Antibody changes at the helical face of a stress-response barrel protein

An arginine at the end of a helix stands out in this site, holding its positive charge among several polar side chains of the antibody. It belongs to the target, a bacterial stress-response A/B barrel domain-containing protein. All structures and binding outcomes here come from a structure prediction model, not from measurement.

Target sequence: MIRHIVMVKLPQEIRAEAVEAIEAGMAPLPGKLSEIKYMDVGANISSSPKAHDLAIVLDFEDEAGLGVFAADPDHKEVVSYIRSRAESISIVDYVL

Starting antibody Fv: VH: EVQLEQSGAELMKPGASVKISCKATGYTFSGLAIEWIKQRPGHSLEWIGEIYFKSGVAYYNEKVKGKVTFTADASSNTAYMQLSSLTSEDSAVYYCARRPFPYSYWGQGTTLTVSS VL: DIELTQSPATLSVTPGDSVSLSCRASQSIDDFIHWYQQKSHESPRLLIKYDNSLESGIPSRFSGSGSGTDFTLSINSVETEDFGVYFCQQELSLPYTFGGGTKLDIK

Predicted structure:
Amino acid sequence: MIRHIVMVKLPQEIRAEAVEAIEAGMAPLPGKLSEIKYMDVGANISSSPKAHDLAIVLDFEDEAGLGVFAADPDHKEVVSYIRSRAESISIVDYVL
Amino acid sequence: EVQLEQSGAELMKPGASVKISCKATGYTFSGLAIEWIKQRPGHSLEWIGEIYFKSGVAYYNEKVKGKVTFTADASSNTAYMQLSSLTSEDSAVYYCARRPFPYSYWGQGTTLTVSS
Amino acid sequence: DIELTQSPATLSVTPGDSVSLSCRASQSIDDFIHWYQQKSHESPRLLIKYDNSLESGIPSRFSGSGSGTDFTLSINSVETEDFGVYFCQQELSLPYTFGGGTKLDIK
Repeated sequence: MIRHIVMVKLPQEIRAEAVEAIEAGMAPLPGKLSEIKYMDVGANISSSPKAHDLAIVLDFEDEAGLGVFAADPDHKEVVSYIRSRAESISIVDYVL
Repeated sequence: EVQLEQSGAELMKPGASVKISCKATGYTFSGLAIEWIKQRPGHSLEWIGEIYFKSGVAYYNEKVKGKVTFTADASSNTAYMQLSSLTSEDSAVYYCARRPFPYSYWGQGTTLTVSS
Repeated sequence: DIELTQSPATLSVTPGDSVSLSCRASQSIDDFIHWYQQKSHESPRLLIKYDNSLESGIPSRFSGSGSGTDFTLSINSVETEDFGVYFCQQELSLPYTFGGGTKLDIK
């Protein structure tokens, strides 16, 4: 089992709307992709200056499942949105 | 189903201002932006910028700085683009399109003609 | 800004021919490229998203390939309804940019 974690920092002026857009884009993916064994998308509640604005957590059985997710066009729409607007994107993958 | 309906064609004089509308129907409001794209005759498509319905926050292509102003009315699901100090280079078809997904939903276009 | 260069500017073909349309980016855009068809007096229509993913309802004679900076839209056995202008678009970096278009004409 592989856990994929993404943390995103967004410009302040679009934060609330961008978080909502990312949540909406991610929401249908577990119903489409059986490779996604777990998904959680959470908006930040911390006031810390170190905090990011949103986290995405996904579990896959193996690297093949992660690869299917990475190549999915509906997921890529969310990636494009994030990459074009985010101030910072941090990723970690690890074995459960 | 999302639909984008734009206001009708405009014939304007140089130096005037014009306001073009884009009304969104067929979905709930949730963090979506309206994109604006310009197409001059014989030229390619040009991304002008975007506006978020809920916040009214707008981003502009640097090439249109000072020419274009976006506004939005969330209660009527309508985005607006105002062009000021019109010149013949502003003569184009202007499209609106939906975000965050690829531009699979486009308005029908609004033709702006600026002639003296 | 990322520039997209499409070639050829015009391509004249007979129905039944197979064609390839080129789009080159000024820097890598990975696979964040889309292809649109535009007919006279109409809005652009999305054909292919993310290099090679066919949009729902688009005929399978359309396909996309490439990566990085060099991309191709292929139409296998062109039909009369395929004539029009084809645009590529990058969606990696703001401002989003479009190619200059390739006009597909009947010979």

Numbering is sequential along each chain. Antibody residues carry VH or VL, and unprefixed residues are the target's. The arginine, Arg85, forms salt bridges with VH Glu35 and VH Glu50. VH also reaches Glu13, Ile14 and Glu17, while VL lies along the helix from Pro73 to Ser84. Each mutant is compared with the reference, the best design so far, initially the starting Fv.

The first mutant combines VH K54R and VL D31K. VH Lys54 packs against Glu17 and shares a backbone hydrogen bond with it, while VL Asp31 forms a salt bridge with Lys76. The pair is predicted to bind more weakly, and no reliable pose emerges. Placing a lysine opposite Lys76 plausibly turns attraction into repulsion, although either change could contribute.

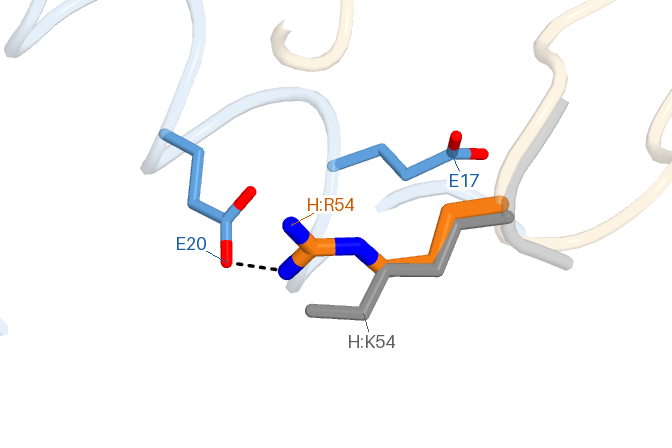
VH K54R near Glu17 and Glu20, with the old side chain gray, the new one orange and target residues blue. In every panel, a dashed line is a polar contact in that particular model; some don't hold up in repeat predictions, and the text doesn't count them.

VH Y52R and VL Y50N replace two tyrosines. VH Tyr52 rests on Ile14 and Glu17 and hydrogen-bonds to Tyr81 and Arg85; VL Tyr50 covers Pro73, Lys76 and Glu77 and bonds to the Glu77 backbone. This mutant is predicted to bind much more weakly, with its placement uncertain. Losing two broad rings and bringing positive charge near Arg85 could both be costly.

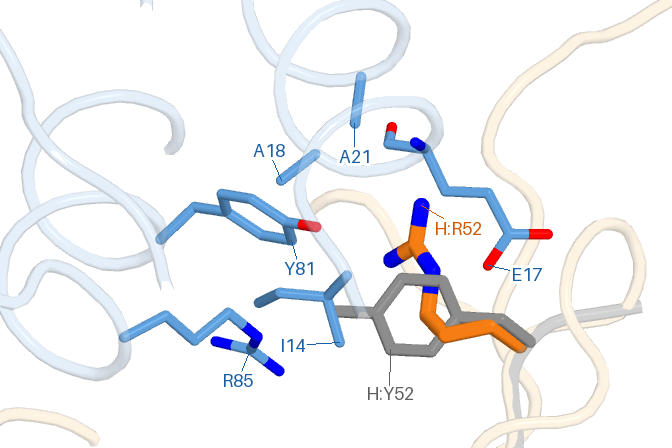
VH Y52R, overlaid on the reference pose, with Ile14, Glu17, Tyr81 and Arg85.

VH P100F changes a CDR-H3 proline that leans on Tyr81. Predicted binding is about the same. The phenylalanine touches both Glu77 and Tyr81, and VH Gly31 gains a backbone hydrogen bond to Tyr81, but VL Tyr50 loses its bond to the Glu77 backbone. The gains and loss may cancel, and the proline stays.

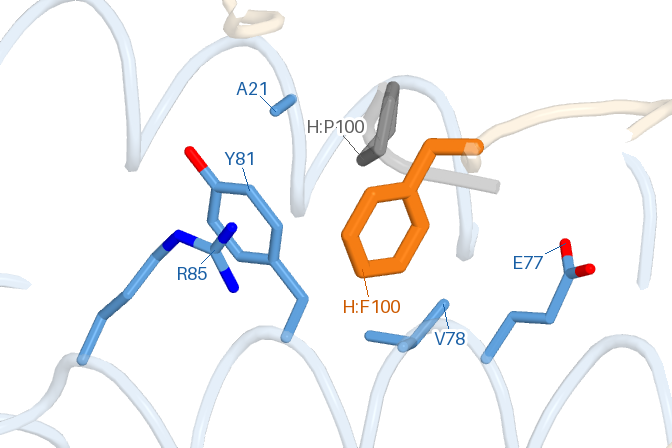
VH P100F beside Glu77, Tyr81 and Arg85.

VH F101N replaces the neighboring ring, which lies against Gly25 and Glu77. The mutant is predicted to bind about as tightly as the reference and is not kept. The asparagine trades that packing for a backbone hydrogen bond to Glu77, suggesting that the ring is dispensable.

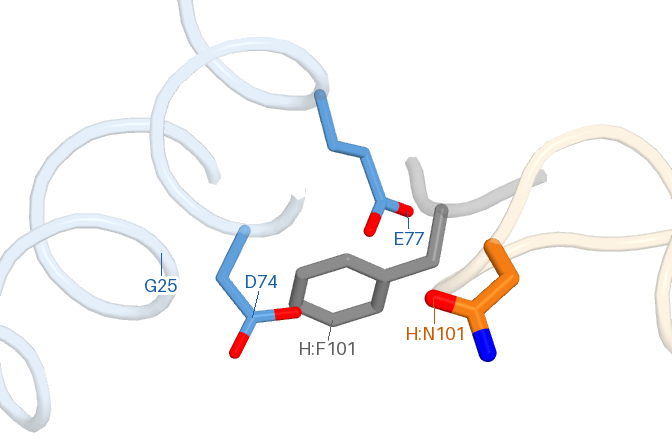
VH F101N with Gly25, Asp74 and Glu77.

VH Y59M comes with VL F32Y. VH Tyr59 contacts Ile14, and VL Phe32 sits on Val79 and Ser80. Predicted binding changes little. The methionine finds no lasting contact, while the new tyrosine keeps the phenylalanine's partners and adds Arg83. The effects may be small or may offset each other; neither change is retained.

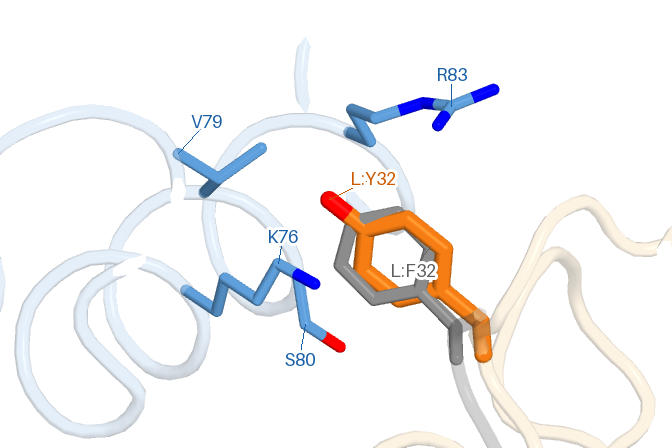
VL F32Y against Lys76, Val79, Ser80 and Arg83.

The next mutant carries VH S55H and VL L94N. VH Ser55 makes backbone and side-chain hydrogen bonds with Glu17, whereas VL Leu94 only grazes Ser84. It is predicted to bind far more weakly, and the model cannot settle on a pose. Histidine may crowd Glu17, or asparagine may disturb CDR-L3; the pairing leaves the cause open.

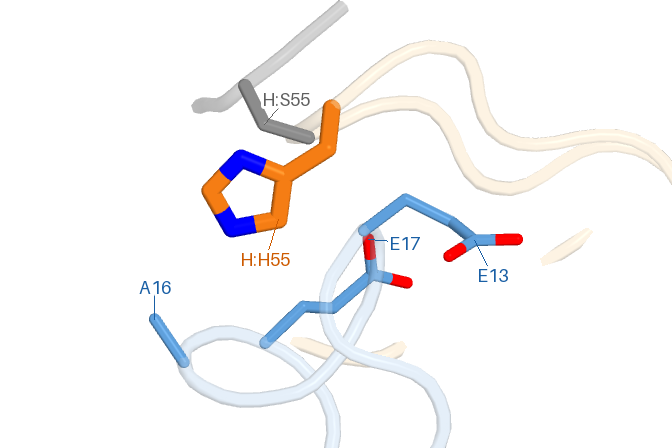
VH S55H near Glu13, Ala16 and Glu17.

VH S55A and VH Y59G remove the serine hydroxyl that bonds to Glu17 and the ring that touches Ile14. Binding is predicted to be essentially unchanged, so the reference stands. Alanine keeps the backbone bond to Glu17, and glycine makes no consistent contact. Neither original side chain seems essential, so losing the hydroxyl is unlikely by itself to explain the histidine mutant.

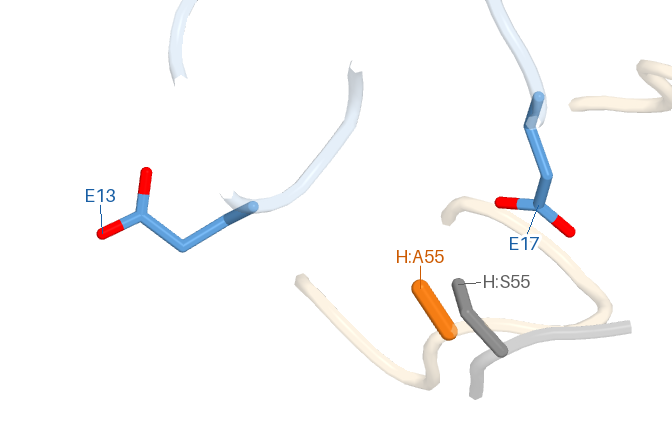
VH S55A beside Glu13 and Glu17.

VL K49H alters a framework lysine that brushes Pro73 and Asp74. The prediction shows no real difference in binding. Histidine settles against Pro73, but this peripheral contact apparently adds little, and the lysine remains.

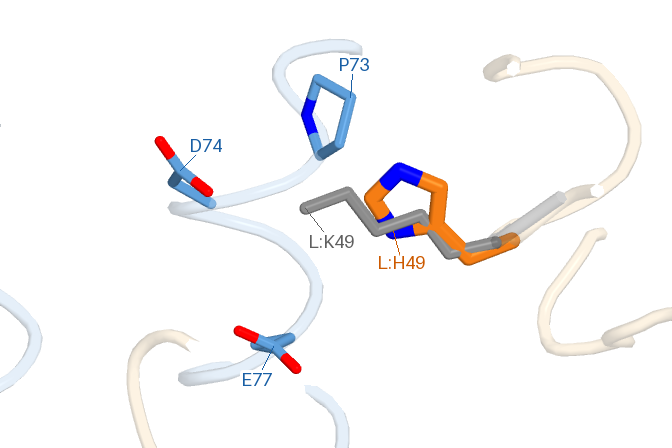
VL K49H near Pro73, Asp74 and Glu77.

VH R99G and VL Y50T remove an arginine lying close to the like-charged Arg85 and the tyrosine spanning Pro73, Lys76 and Glu77. Together they are predicted to bind more weakly, without a dependable pose. Any relief of repulsion may be outweighed by lost packing or a floppier CDR-H3. Both mutants lacking VL Tyr50 fare poorly, though neither changes it alone.

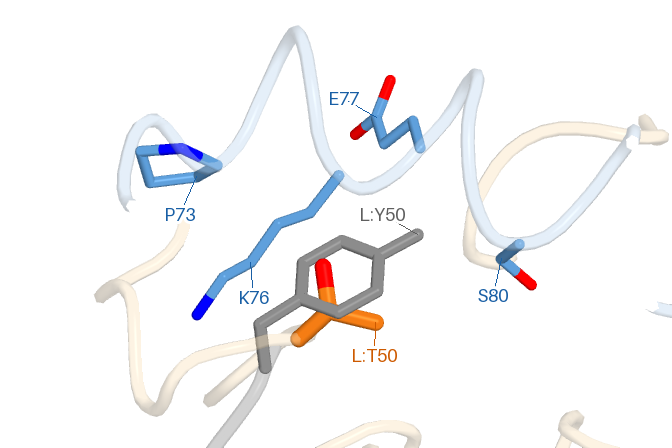
VL Y50T, overlaid on the reference pose, with Pro73, Lys76, Glu77 and Ser80.

VH S30Y enlarges a CDR-H1 residue that makes only glancing contact with Glu20. The mutant is predicted to bind more weakly, and its position on the target is unresolved. The loop may run too close to the helix to accommodate a ring: a light contact need not mean spare room.

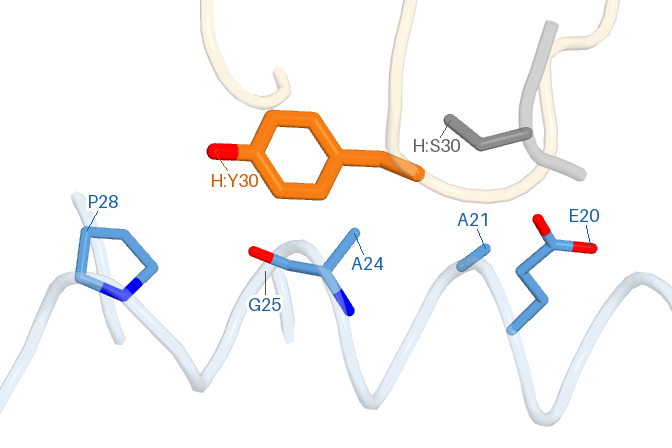
VH S30Y, overlaid on the reference pose, with Glu20, Ala21 and Ala24.

VL K49N returns to the lysine at the fringe of Pro73 and Asp74. Predicted binding holds level, and the change is not adopted. Asparagine just reaches Pro73, while VH Phe101 picks up contact with Tyr81. With histidine also tolerated, this position seems not to need its charge.

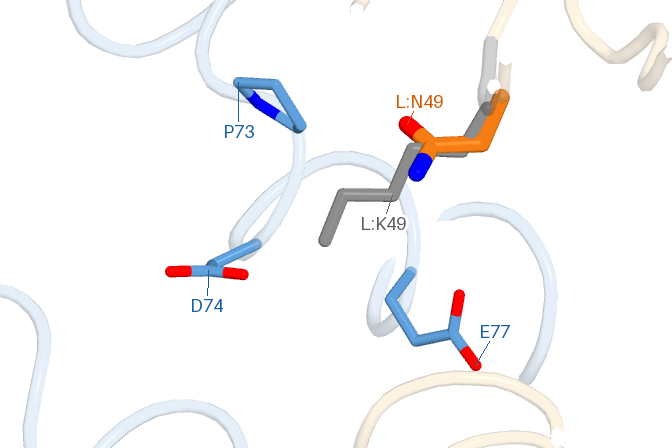
VL K49N near Pro73, Asp74 and Glu77.

VL E91S shortens a CDR-L3 glutamate that presses on Ser80 and makes backbone and side-chain hydrogen bonds with it. This mutant is predicted to bind much more tightly and becomes the reference. Serine keeps both bonds without the packing. Elsewhere, VH Ser55 gains packing on Glu17 and VL Tyr96 loses its bond to Ser84. Glutamate probably pays a penalty for burying charge against a neutral partner, whereas serine supplies the same bonds with less bulk and no charge.

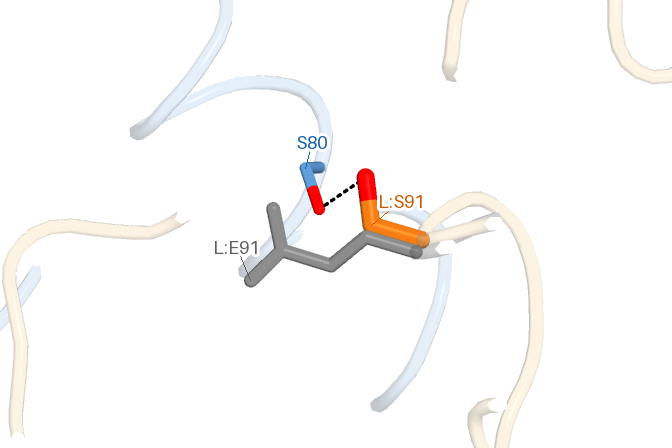
VL E91S facing Ser80.

On this new reference, VL Y96E replaces a tyrosine that hydrogen-bonds to Arg85. The mutant is predicted to bind more weakly. No salt bridge appears: the glutamate has no stable target contact, and VH Lys54 loses a salt bridge to Glu20 amid other shifts. Glutamate may be too short here, and it adds negative charge to a region that already holds two antibody glutamates.

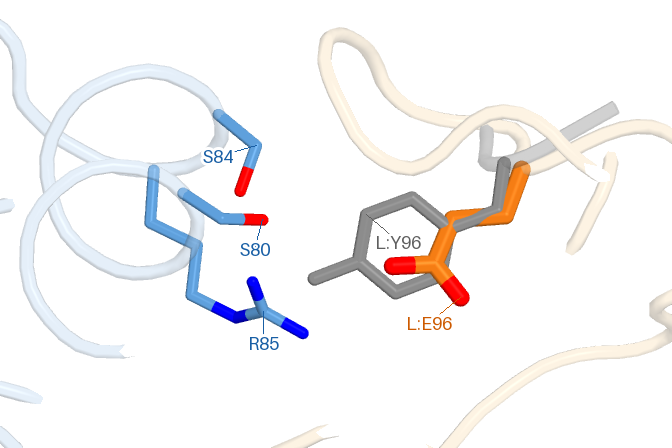
VL Y96E with Ser80, Ser84 and Arg85.

VL S91W puts a large ring in place of the serine bonded to Ser80. The result is predicted to bind more weakly, so serine stays. Tryptophan keeps both hydrogen bonds and packs on Ser80, while contacts shift across both chains. Glutamate and tryptophan both add packing and both trail serine, suggesting that space here is limited, whatever the charge.

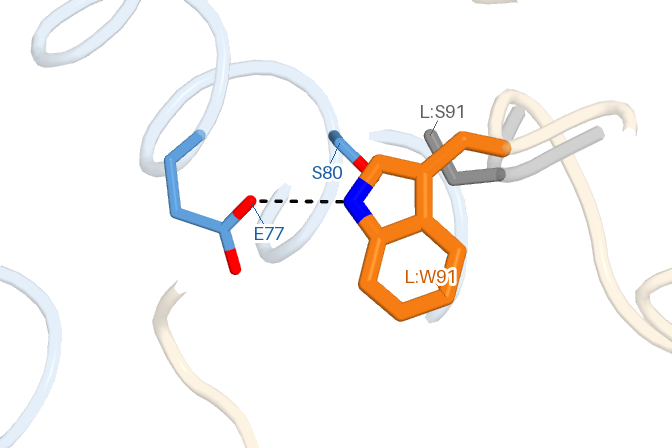
VL S91W beside Glu77 and Ser80.

VH F53L and VH F101T replace two phenylalanines. In the current reference, VH Phe53 has no regular target contact and VH Phe101 only skims Glu77. The pair is predicted to bind more tightly and becomes the reference, retaining VL E91S. Leucine lightly touches Glu17, and threonine makes a backbone hydrogen bond to Glu77. VH Leu32 gains packing on Tyr81 and VH Glu35 regains its salt bridge to Arg85, though a few other contacts lapse. Smaller side chains may let the loops seat better, but neither change can take the credit alone, and the same Glu77 bond brought no gain with asparagine.

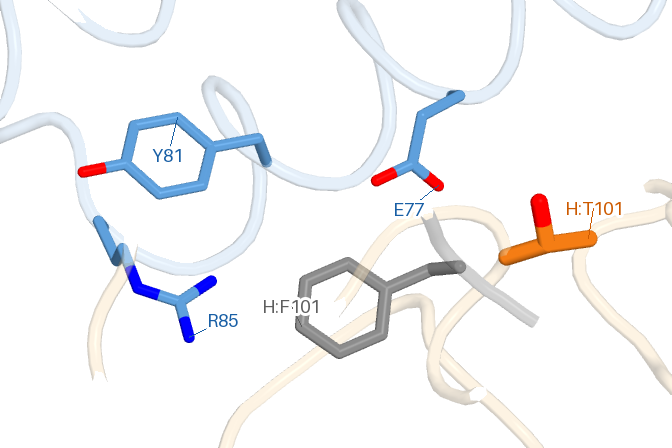
VH F101T near Glu77, Tyr81 and Arg85.

VH K54R now comes with VH P102Y. VH Lys54 contacts Glu17 and forms a salt bridge with Glu20; VH Pro102 scarcely reaches Glu77. This combination is predicted to bind more weakly. Arginine preserves the lysine's contacts and tyrosine packs on Glu77, but VH Arg99 loses hydrogen bonds to Ser80 and the Glu77 backbone, and VH Leu32 leaves Tyr81. Replacing proline may reshape CDR-H3, although VH K54R, now in two unfavorable pairs, cannot be excluded.

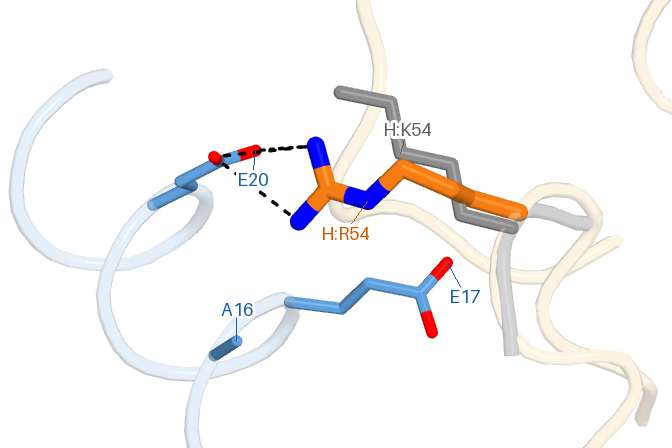
VH K54R with Ala16, Glu17 and Glu20.

VH L53Y restores a ring where leucine lightly touches Glu17. Predicted binding is comparable, and leucine is retained. Tyrosine makes a backbone hydrogen bond to Glu17. Its acceptance suggests that small size at this position is not required.

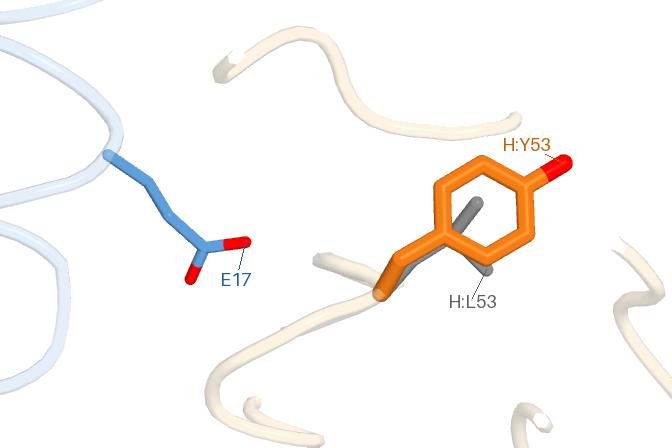
VH L53Y beside Glu17.

VL S53T adds a methyl group to a serine resting on Pro73. The mutant is predicted to bind about equally well and is not kept. Threonine maintains that contact, while VL Phe32 loses its packing on Arg83. Either small hydroxyl side chain seems to serve.

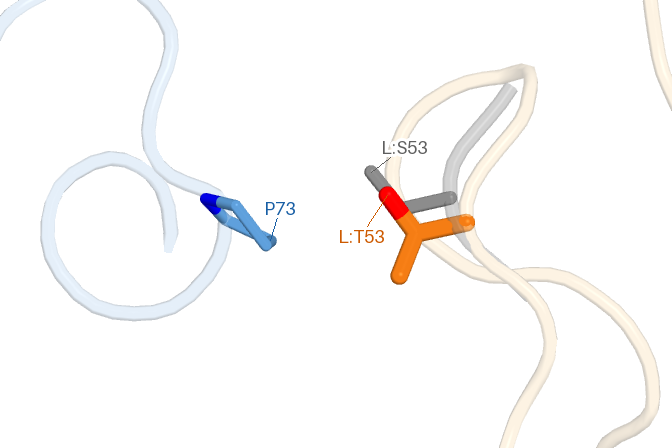
VL S53T against Pro73.

The best design overall carries VL E91S, VH F53L and VH F101T. It is predicted to bind much more tightly than the starting Fv, with a confidently modelled interface.

Final sequence: VH: EVQLEQSGAELMKPGASVKISCKATGYTFSGLAIEWIKQRPGHSLEWIGEIYLKSGVAYYNEKVKGKVTFTADASSNTAYMQLSSLTSEDSAVYYCARRPTPYSYWGQGTTLTVSS VL: DIELTQSPATLSVTPGDSVSLSCRASQSIDDFIHWYQQKSHESPRLLIKYDNSLESGIPSRFSGSGSGTDFTLSINSVETEDFGVYFCQQSLSLPYTFGGGTKLDIK

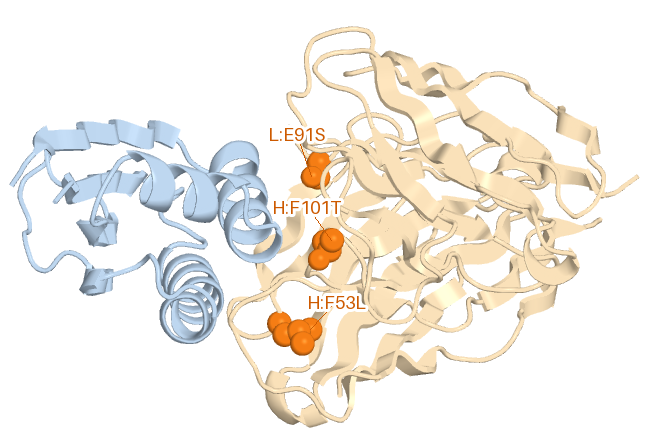
The final complex, with the target pale blue, the antibody pale orange and side chains that differ from the start as orange spheres.

The predictions favor a small, neutral hydrogen-bonding residue at VL 91, facing Ser80, as the clearest single gain. Around Arg85, they favor keeping VL Tyr96 alongside VH Glu35, VH Glu50 and VH Tyr52. VL Tyr50 provides an aromatic surface over Pro73 to Ser80, and VL Phe32 covers Val79 to Arg83. Complementary charges complete the modelled interface: VL Asp30 with Arg83, VL Asp31 with Lys76, VH Lys54 with Glu20 and VH Arg99 with Glu77. Apart from VL 91 and VL 96, these roles rest on contacts or paired changes.

The predictions also favor VH Leu53 and VH Thr101 together, and allow some latitude at VH 59, VH 100, VL 49 and VL 53. They argue against bulk at VL 91 or VH 30, glutamate at VL 96 and, less certainly, lysine opposite Lys76, histidine at VH 55 or replacing VH Pro102. On this helical face, a side chain that fits appears to matter more than one that adds contacts.